# Substitutions in a nanobody against a DUF4189 protein

The target was a DUF4189 domain-containing protein from Alphaproteobacteria.

Target sequence: MLRILQTAIVSMALLAGTAMAQSAPQYWVTYAHDTKTGAWGLGWGKTDRQATINDALSRCAKPGCKSGDVTLARCIAAAQGTQGGPWFAAGNDANTAQGHAMRFCRNGGAGSTCEVQAVRCGG

Starting nanobody (VHH): QLQLVESGGGLVQAGGSLRLSCTASGSYAFMGWFRQGPGKEREFVAVIVLSTGSTYYVDSVKGRFTISRDNAKNTLYLQMNSLKSEDTAVYYCAAGRDPQFWTFRYWGKGTRVTVSS

Folding the sequences together gives this model.
Amino acid sequence: MLRILQTAIVSMALLAGTAMAQSAPQYWVTYAHDTKTGAWGLGWGKTDRQATINDALSRCAKPGCKSGDVTLARCIAAAQGTQGGPWFAAGNDANTAQGHAMRFCRNGGAGSTCEVQAVRCGG
Amino acid sequence: QLQLVESGGGLVQAGGSLRLSCTASGSYAFMGWFRQGPGKEREFVAVIVLSTGSTYYVDSVKGRFTISRDNAKNTLYLQMNSLKSEDTAVYYCAAGRDPQFWTFRYWGKGTRVTVSS
Repeated sequence: MLRILQTAIVSMALLAGTAMAQSAPQYWVTYAHDTKTGAWGLGWGKTDRQATINDALSRCAKPGCKSGDVTLARCIAAAQGTQGGPWFAAGNDANTAQGHAMRFCRNGGAGSTCEVQAVRCGG
Repeated sequence: QLQLVESGGGLVQAGGSLRLSCTASGSYAFMGWFRQGPGKEREFVAVIVLSTGSTYYVDSVKGRFTISRDNAKNTLYLQMNSLKSEDTAVYYCAAGRDPQFWTFRYWGKGTRVTVSS
């Protein structure tokens, strides 16, 4: 009786430990953009892919808003300059997301005019 | 992911040159190279935006590496000159389809480059 309980506790603890590691949130991030009006919005911090898309669309808040690629990441950033954009990037911390968004903005033709417009992170 | 296939890796002496190729079977907004050295995290090397031809490099390879694309062959190149032992890595071709979102969703299996002293 006691050894079976100890074995079950150890097995449950190992599973719980594995489950806790596997239960760490895997957030989705995306954006939505209406190219006609220039409106955009970010979706972040949700574990459900479709909910993340809906979040971005609701924040974009225009009939012409369309979501882009959706990916697993804790953070998303937006950058924009005087021409083109906005440009978005994901990362597992704010600095990574911002750095990638700025890099993409500069390569997208906005050059030195690029600035970070938003960074959003889950968890 | 058989859509991106790297080739051209090998053993090369420090100071030497090597050209990597990546044949793509799909259509992408941007393509690039990443690398992972022994015991290190994967790091960005270079990217080309296909619509504009704009390129960007990590500082450690500027002036030594050149990214280019042959549109007719749907092939991405990385010309690596003045190679150093620190350039030893598995090199990955990577690509994205969303011109507004820096996400590399498509990856090759990698090609190994070893730079010997």

The site combined target strands carrying Tyr31, Ile76 and Phe88 to Ala90, a loop carrying Asp69 and Thr71, and a helix presenting His100, Arg103, Phe104 and Asn107. Numbering ran sequentially along each chain, with no antibody scheme. All structures were computed, and every binding outcome was a prediction from a modelled interface, not a measurement.

Every substitution was in the nanobody, and each mutant was compared with its parent, the best design up to that point.

## F101Y

Binder Phe101, in CDR3, lay among target Tyr31, Asp69, Thr71, Ile76 and Phe88 to Ala90. With tyrosine there, the binder was predicted to be far looser than the parent. No reliable pose emerged, so new contacts could not be read. The pocket probably had no room or partner for a hydroxyl.

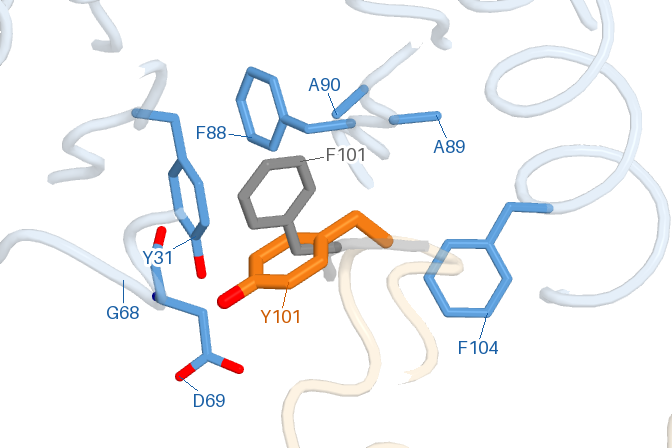
F101Y on the parent's pose, with the old side chain gray, the new one orange, and target residues, including Tyr31 and Phe88, blue. Each close-up shows one of several predicted models, with close polar atoms joined by dashes; the description keeps to bonds found in a majority of the models.

## F30L, T55V and D98S

Binder Phe30 in CDR1 rested against target Phe104, and Thr55 in CDR2 grazed target Asn107. Asp98 in CDR3 hydrogen-bonded to target Tyr31 and the Asp69 backbone. The mutant was expected to bind much less strongly and could not be placed with certainty. Serine may have been too short for those bonds, although no substitution was isolated.

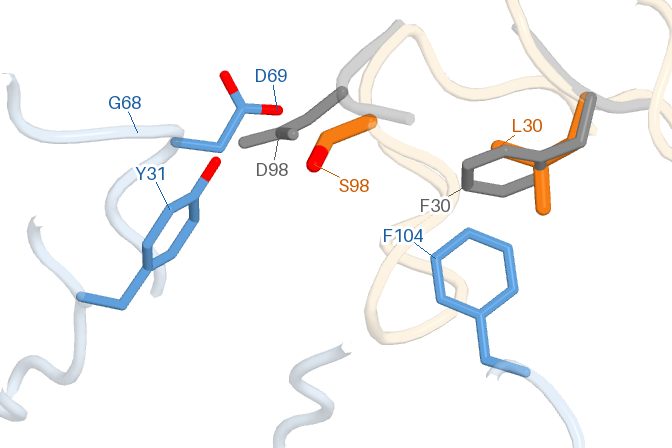
D98S and F30L overlaid on the parent's pose near target Tyr31, Asp69 and Phe104.

## F101Y, W102S and R105L

Tyrosine again replaced the pocket's Phe101, alongside two other CDR3 substitutions. Binder Trp102 had paired its backbone with target Phe88 and leaned on Ala89 and the helix, while binder Arg105 formed a salt bridge with target Asp69. The modelled complex seemed far more loosely bound, with no dependable geometry. F101Y alone could have accounted for that.

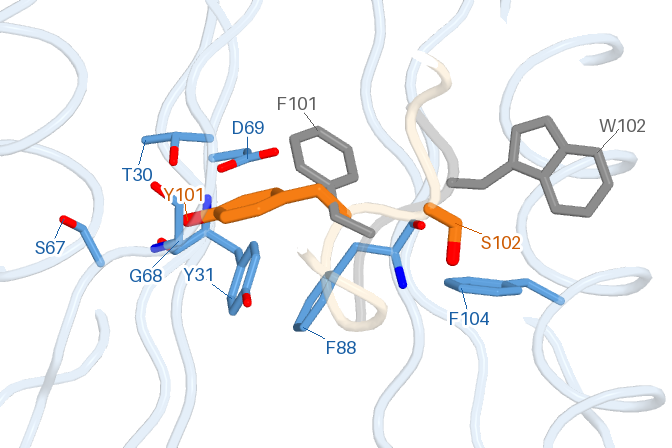
F101Y and W102S on the parent's pose beside target Tyr31, Phe88 and Phe104.

## D98R

While making its hydrogen bonds, binder Asp98 sat close to another negative charge, target Asp69. Arginine offered the opposite charge. This binder was predicted to be much looser than the parent, and its placement was unresolved. The short carboxylate's hydrogen-bond geometry apparently mattered more than the nearby repulsion.

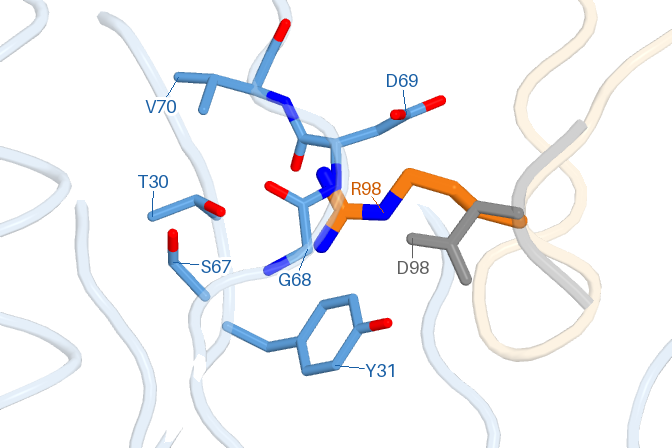
D98R superimposed on the parent's pose near target Tyr31 and Asp69.

## D98T and R105Y

Binder Asp98 engaged the backbone of target Asp69, and binder Arg105 its carboxylate. By prediction, the mutant bound far less strongly. It gave no trustworthy pose, possibly because two polar attachments to the same loop were disturbed together.

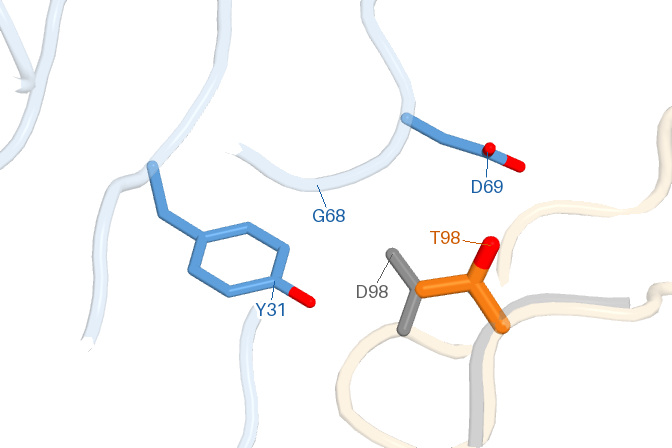
D98T on the parent's pose with target Tyr31, Gly68 and Asp69.

## Y56F, F101R and R105E

Binder Tyr56, at the edge of CDR2, lay against target Arg103 and hydrogen-bonded to it. Binder Phe101 filled the pocket, and Arg105 paired with target Asp69. With these substitutions, the computed complex seemed much more loosely bound and had no clear arrangement. Burying a charge in a largely nonpolar pocket and setting glutamate beside aspartate were both plausible costs.

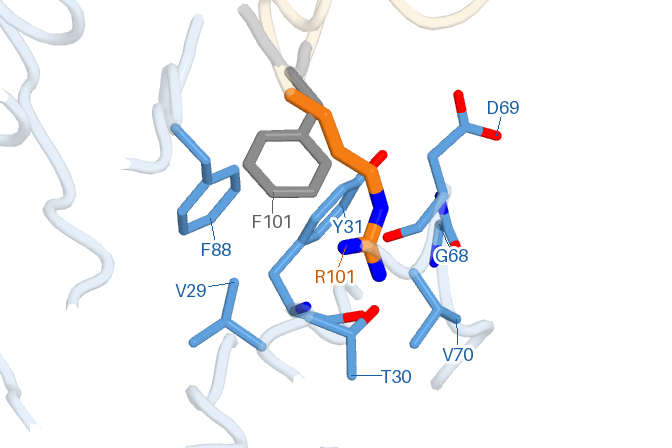
F101R laid onto the parent's pose among target Tyr31, Asp69 and Phe88.

## R105K

Lysine kept the positive charge with which binder Arg105 had bridged to target Asp69. The binder was predicted to be on par with the parent, which was retained. Lys105 lost the salt bridge and neared target Arg49, a like charge. It touched target Asp69 and hydrogen-bonded to the Val70 backbone, which perhaps compensated.

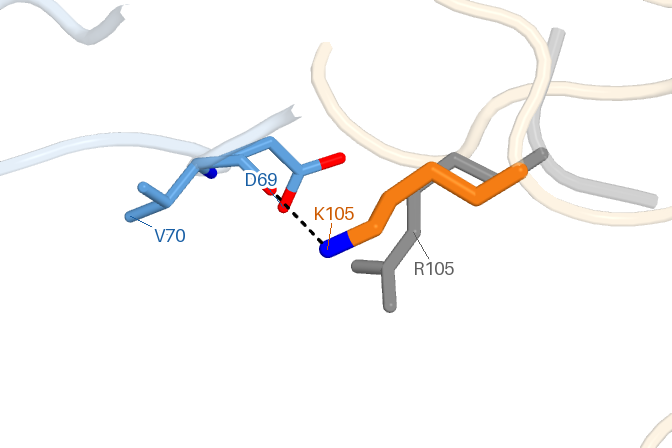
R105K beside target Asp69 and Val70.

## F101V

Valine replaced the binder ring nestled among target Tyr31, Ile76 and Phe88 with a small, branched hydrophobe. The mutant was expected to bind far less strongly, and no convincing pose was found. Taken with F101Y, this suggested that the pocket needed phenylalanine's size and shape as well as its nonpolar character.

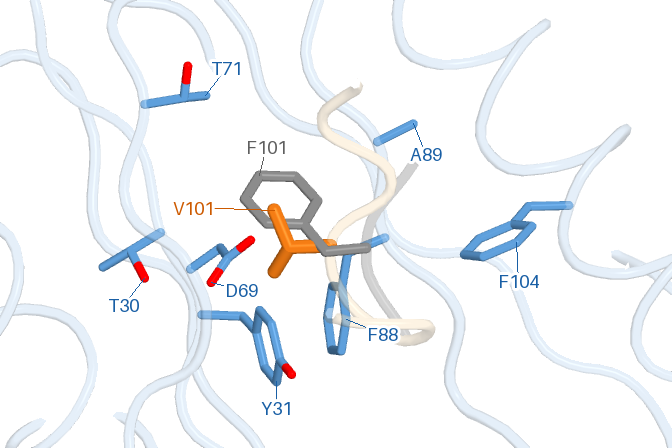
F101V on the parent's pose near target Tyr31, Thr71 and Phe88.

## F30N and Y56W

Binder Phe30 and Tyr56 faced the target helix, at Phe104 and Arg103 respectively. With both replaced, the modelled complex seemed about as tightly bound, and the parent stayed. Binder Asn30 still met target Phe104, while Trp56 gave up the hydrogen bond but spread across target Arg103, Phe104 and Asn107. Broader packing may have balanced the losses.

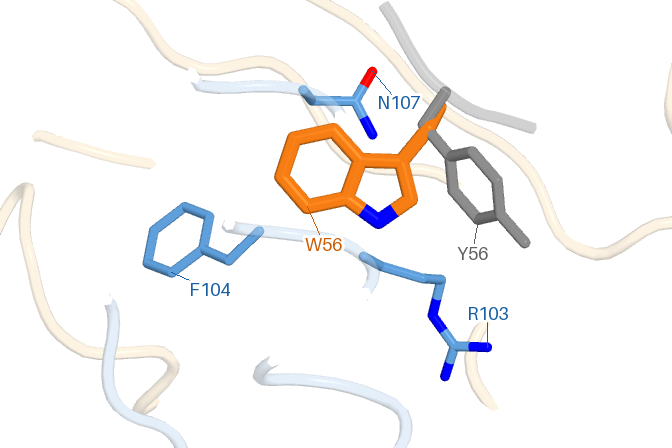
Y56W with target Arg103, Phe104 and Asn107.

## F30M, T52I and D98N

Binder Phe30 touched target Phe104, Thr52 in CDR2 had no lasting partner, and Asp98 bonded to target Tyr31 and Asp69. The binder was predicted to be far looser than the parent, with uncertain placement. Asparagine kept aspartate's size but exchanged an acceptor oxygen for a donor group, which could have spoiled those bonds, though the other substitutions may have contributed.

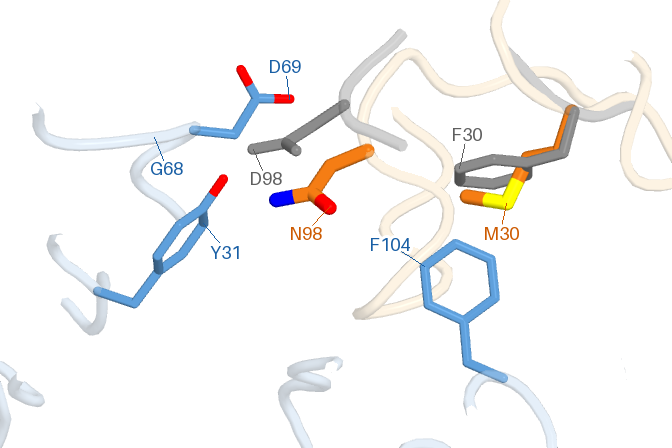
D98N and F30M overlaid on the parent's pose by target Tyr31, Asp69 and Phe104.

## Q100F, W102F and R105K

Binder Gln100 touched target Tyr31 and hydrogen-bonded to His33 and the backbones of Pro86 and Phe88. Binder Trp102 leaned on the helix, and Arg105 paired with target Asp69. The mutant was expected to bind about as strongly and was not adopted.

Binder Phe100 lost the bonds to target His33 and Pro86, and Phe102 no longer reached target Arg103. Both kept their backbone bonds to target Phe88, and Lys105 held the salt bridge. That backbone pairing apparently tolerated different side chains.

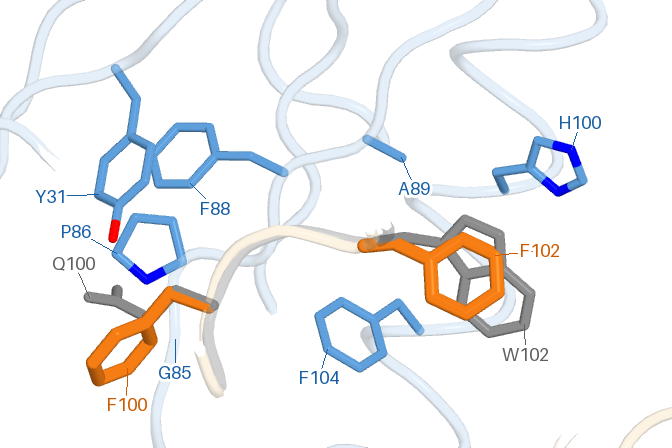
Q100F and W102F with target Tyr31, Phe88 and Phe104.

## Y56H, D98S and F101N

Binder Tyr56 had bonded to target Arg103 and Asp98 to target Tyr31, while Phe101 occupied the pocket. With all three changed, the predicted complex seemed far more loosely bound and lacked a credible pose. A small polar residue at 101 was a likely liability, but its share could not be separated.

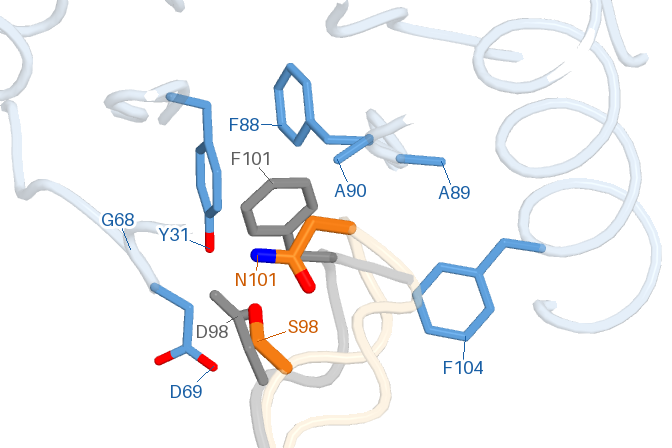
F101N and D98S on the parent's pose near target Tyr31, Asp69 and Phe88.

## F30L, T52P and P99L

Binder Phe30 rested on target Phe104, binder Thr52 made no persistent contact, and Pro99 in CDR3 only brushed target Trp87 and Phe104. The binder was computed to be much looser than the parent, with no settled pose. These modest contacts did not explain the loss; adding one proline and removing another may have altered the loops.

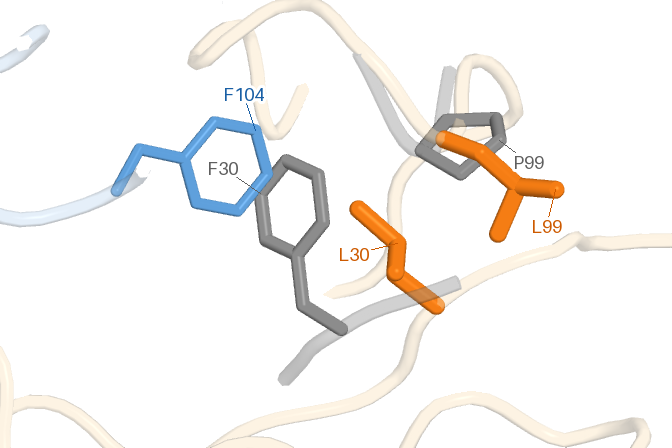
P99L and F30L with target Phe104.

## L50A and W102F

Binder Leu50 in CDR2 had no regular target contact, whereas Trp102 lay against target Ala89, His100, Arg103 and Phe104. The mutant was predicted to bind more strongly and became the parent.

Ala50 remained free of steady contacts. Binder Phe102 let go of target Arg103 but paired its backbone with target Ala90 as well as Phe88. Binder Phe44 reached target His100, and binder Thr103 hydrogen-bonded to target Thr71. The smaller ring may have let CDR3 settle better, although W102F had also appeared in a neutral mutant and L50A could have mattered.

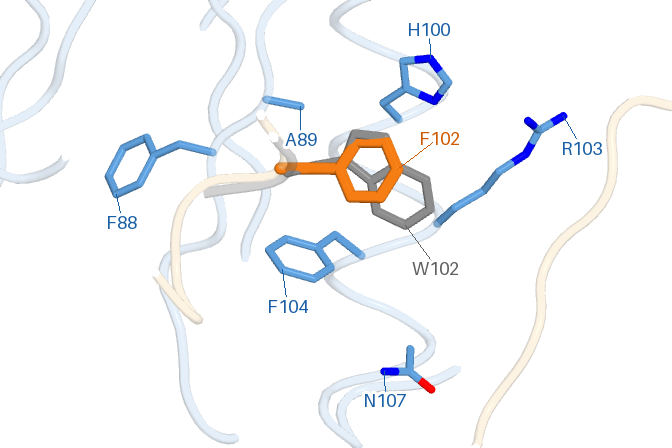
W102F beside target Phe88, Ala89, His100 and Phe104.

## Q100F and R105D

In the new parent, Gln100 still bonded to target His33, Pro86 and Phe88, and Arg105 bridged to target Asp69. With these substitutions, the modelled complex seemed far more loosely bound. Binder Phe100 kept only the backbone bond to target Phe88, and Asp105 confronted target Asp69. Because Q100F had been tolerated in another combination, charge repulsion was the likelier cause.

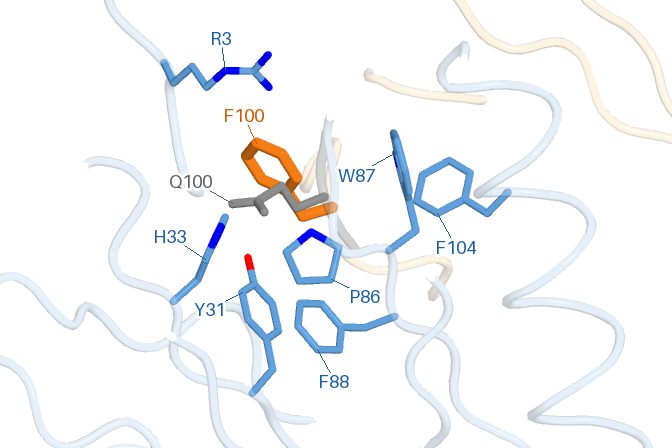
Q100F near target Tyr31, His33, Pro86 and Phe88.

## V49I, G96S and Q100H

Binder Val49 in CDR2 and Gly96 in CDR3 had no stable contacts, while Gln100 met target Tyr31, His33, Pro86 and Phe88. The binder was predicted to be tighter than the parent, and all three substitutions were carried forward.

Ile49, one carbon larger, reached target Phe104 and Asn107, and Ser96 skimmed target Asp69. Binder His100 kept the bonds to the target's Pro86 and Phe88 backbones but lost the other contacts. The added helix packing offered the simplest explanation, though it was never tested alone.

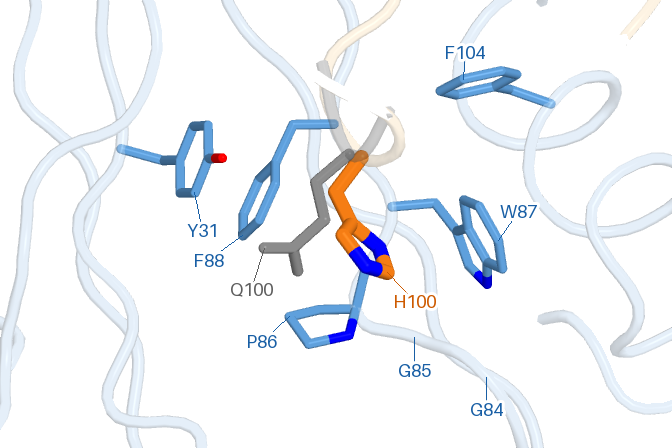
Q100H with target Tyr31, Pro86 and Phe88.

## T103F

Binder Thr103 in CDR3 sat against target Thr71 and hydrogen-bonded to it. The mutant was expected to bind less strongly and was set aside. Phe103 touched target Asp69 and Thr71 without that bond, the pose shifted, and binder Phe102 lost its backbone bond to target Ala90. The bulky ring probably displaced the loop.

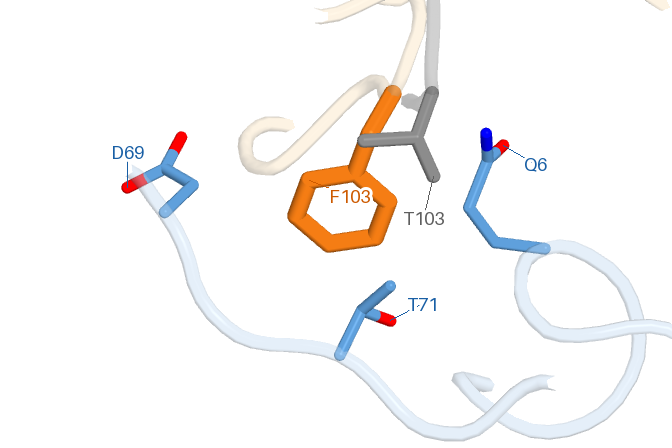
T103F beside target Asp69 and Thr71.

## S54G

Binder Ser54 in CDR2 contacted target Asn107 and hydrogen-bonded to its backbone. With S54G, the computed complex seemed more tightly bound, and the substitution was kept.

Gly54 hardly reached target Asn107, but binder Thr52 now met target Gly108, and binder His100 met target Tyr31. The hydrogen bonds to target Ala90 and Thr71 disappeared, so neither looked essential. The contacts did not clearly explain the gain; glycine's backbone freedom may have eased CDR2 against the helix end.

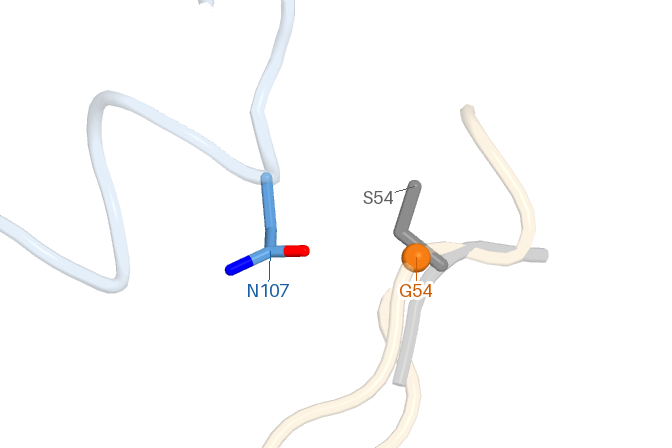
S54G next to target Asn107.

## The final design and what the target favored

The best design carried V49I, L50A, S54G, G96S, Q100H and W102F. Its interface was modelled with confidence, and it was predicted to bind far better than the starting nanobody.

Final sequence: QLQLVESGGGLVQAGGSLRLSCTASGSYAFMGWFRQGPGKEREFVAVIIASTGGTYYVDSVKGRFTISRDNAKNTLYLQMNSLKSEDTAVYYCAASRDPHFFTFRYWGKGTRVTVSS

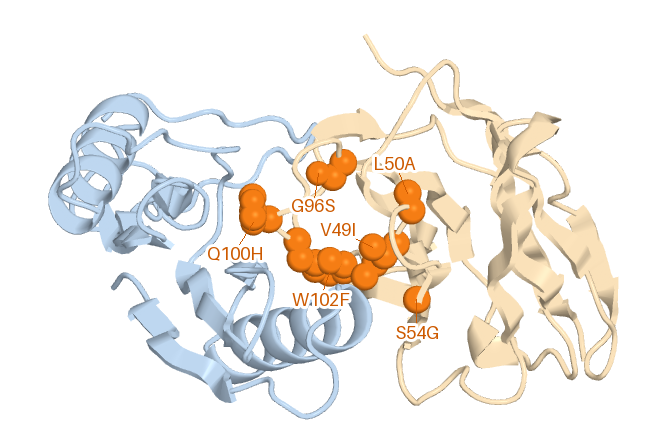
The whole final complex, with the target pale blue, the binder pale orange, and side chains that differ from the start as orange spheres.

The predictions favored a CDR3 anchored by phenylalanine at 101, in the pocket around target Tyr31, Ile76 and Phe88. They also favored aspartate at binder 98, accepting hydrogen bonds from target Tyr31 and the Asp69 backbone, and arginine or lysine at 105, near that aspartate's charge. Binder positions 100 and 102 paired with target Phe88 through their backbones and allowed more variety, with an aromatic ring at 102 facing the helix. Along that helix, the preferred designs placed isoleucine at binder 49 and small residues at 50 and 54, although only glycine at 54 was tested alone.

The predictions argued against replacing binder Phe101 or Asp98, even conservatively, and against an acid at 105 or a bulky ring at 103. More tentatively, they discouraged moving prolines into or out of the binding loops.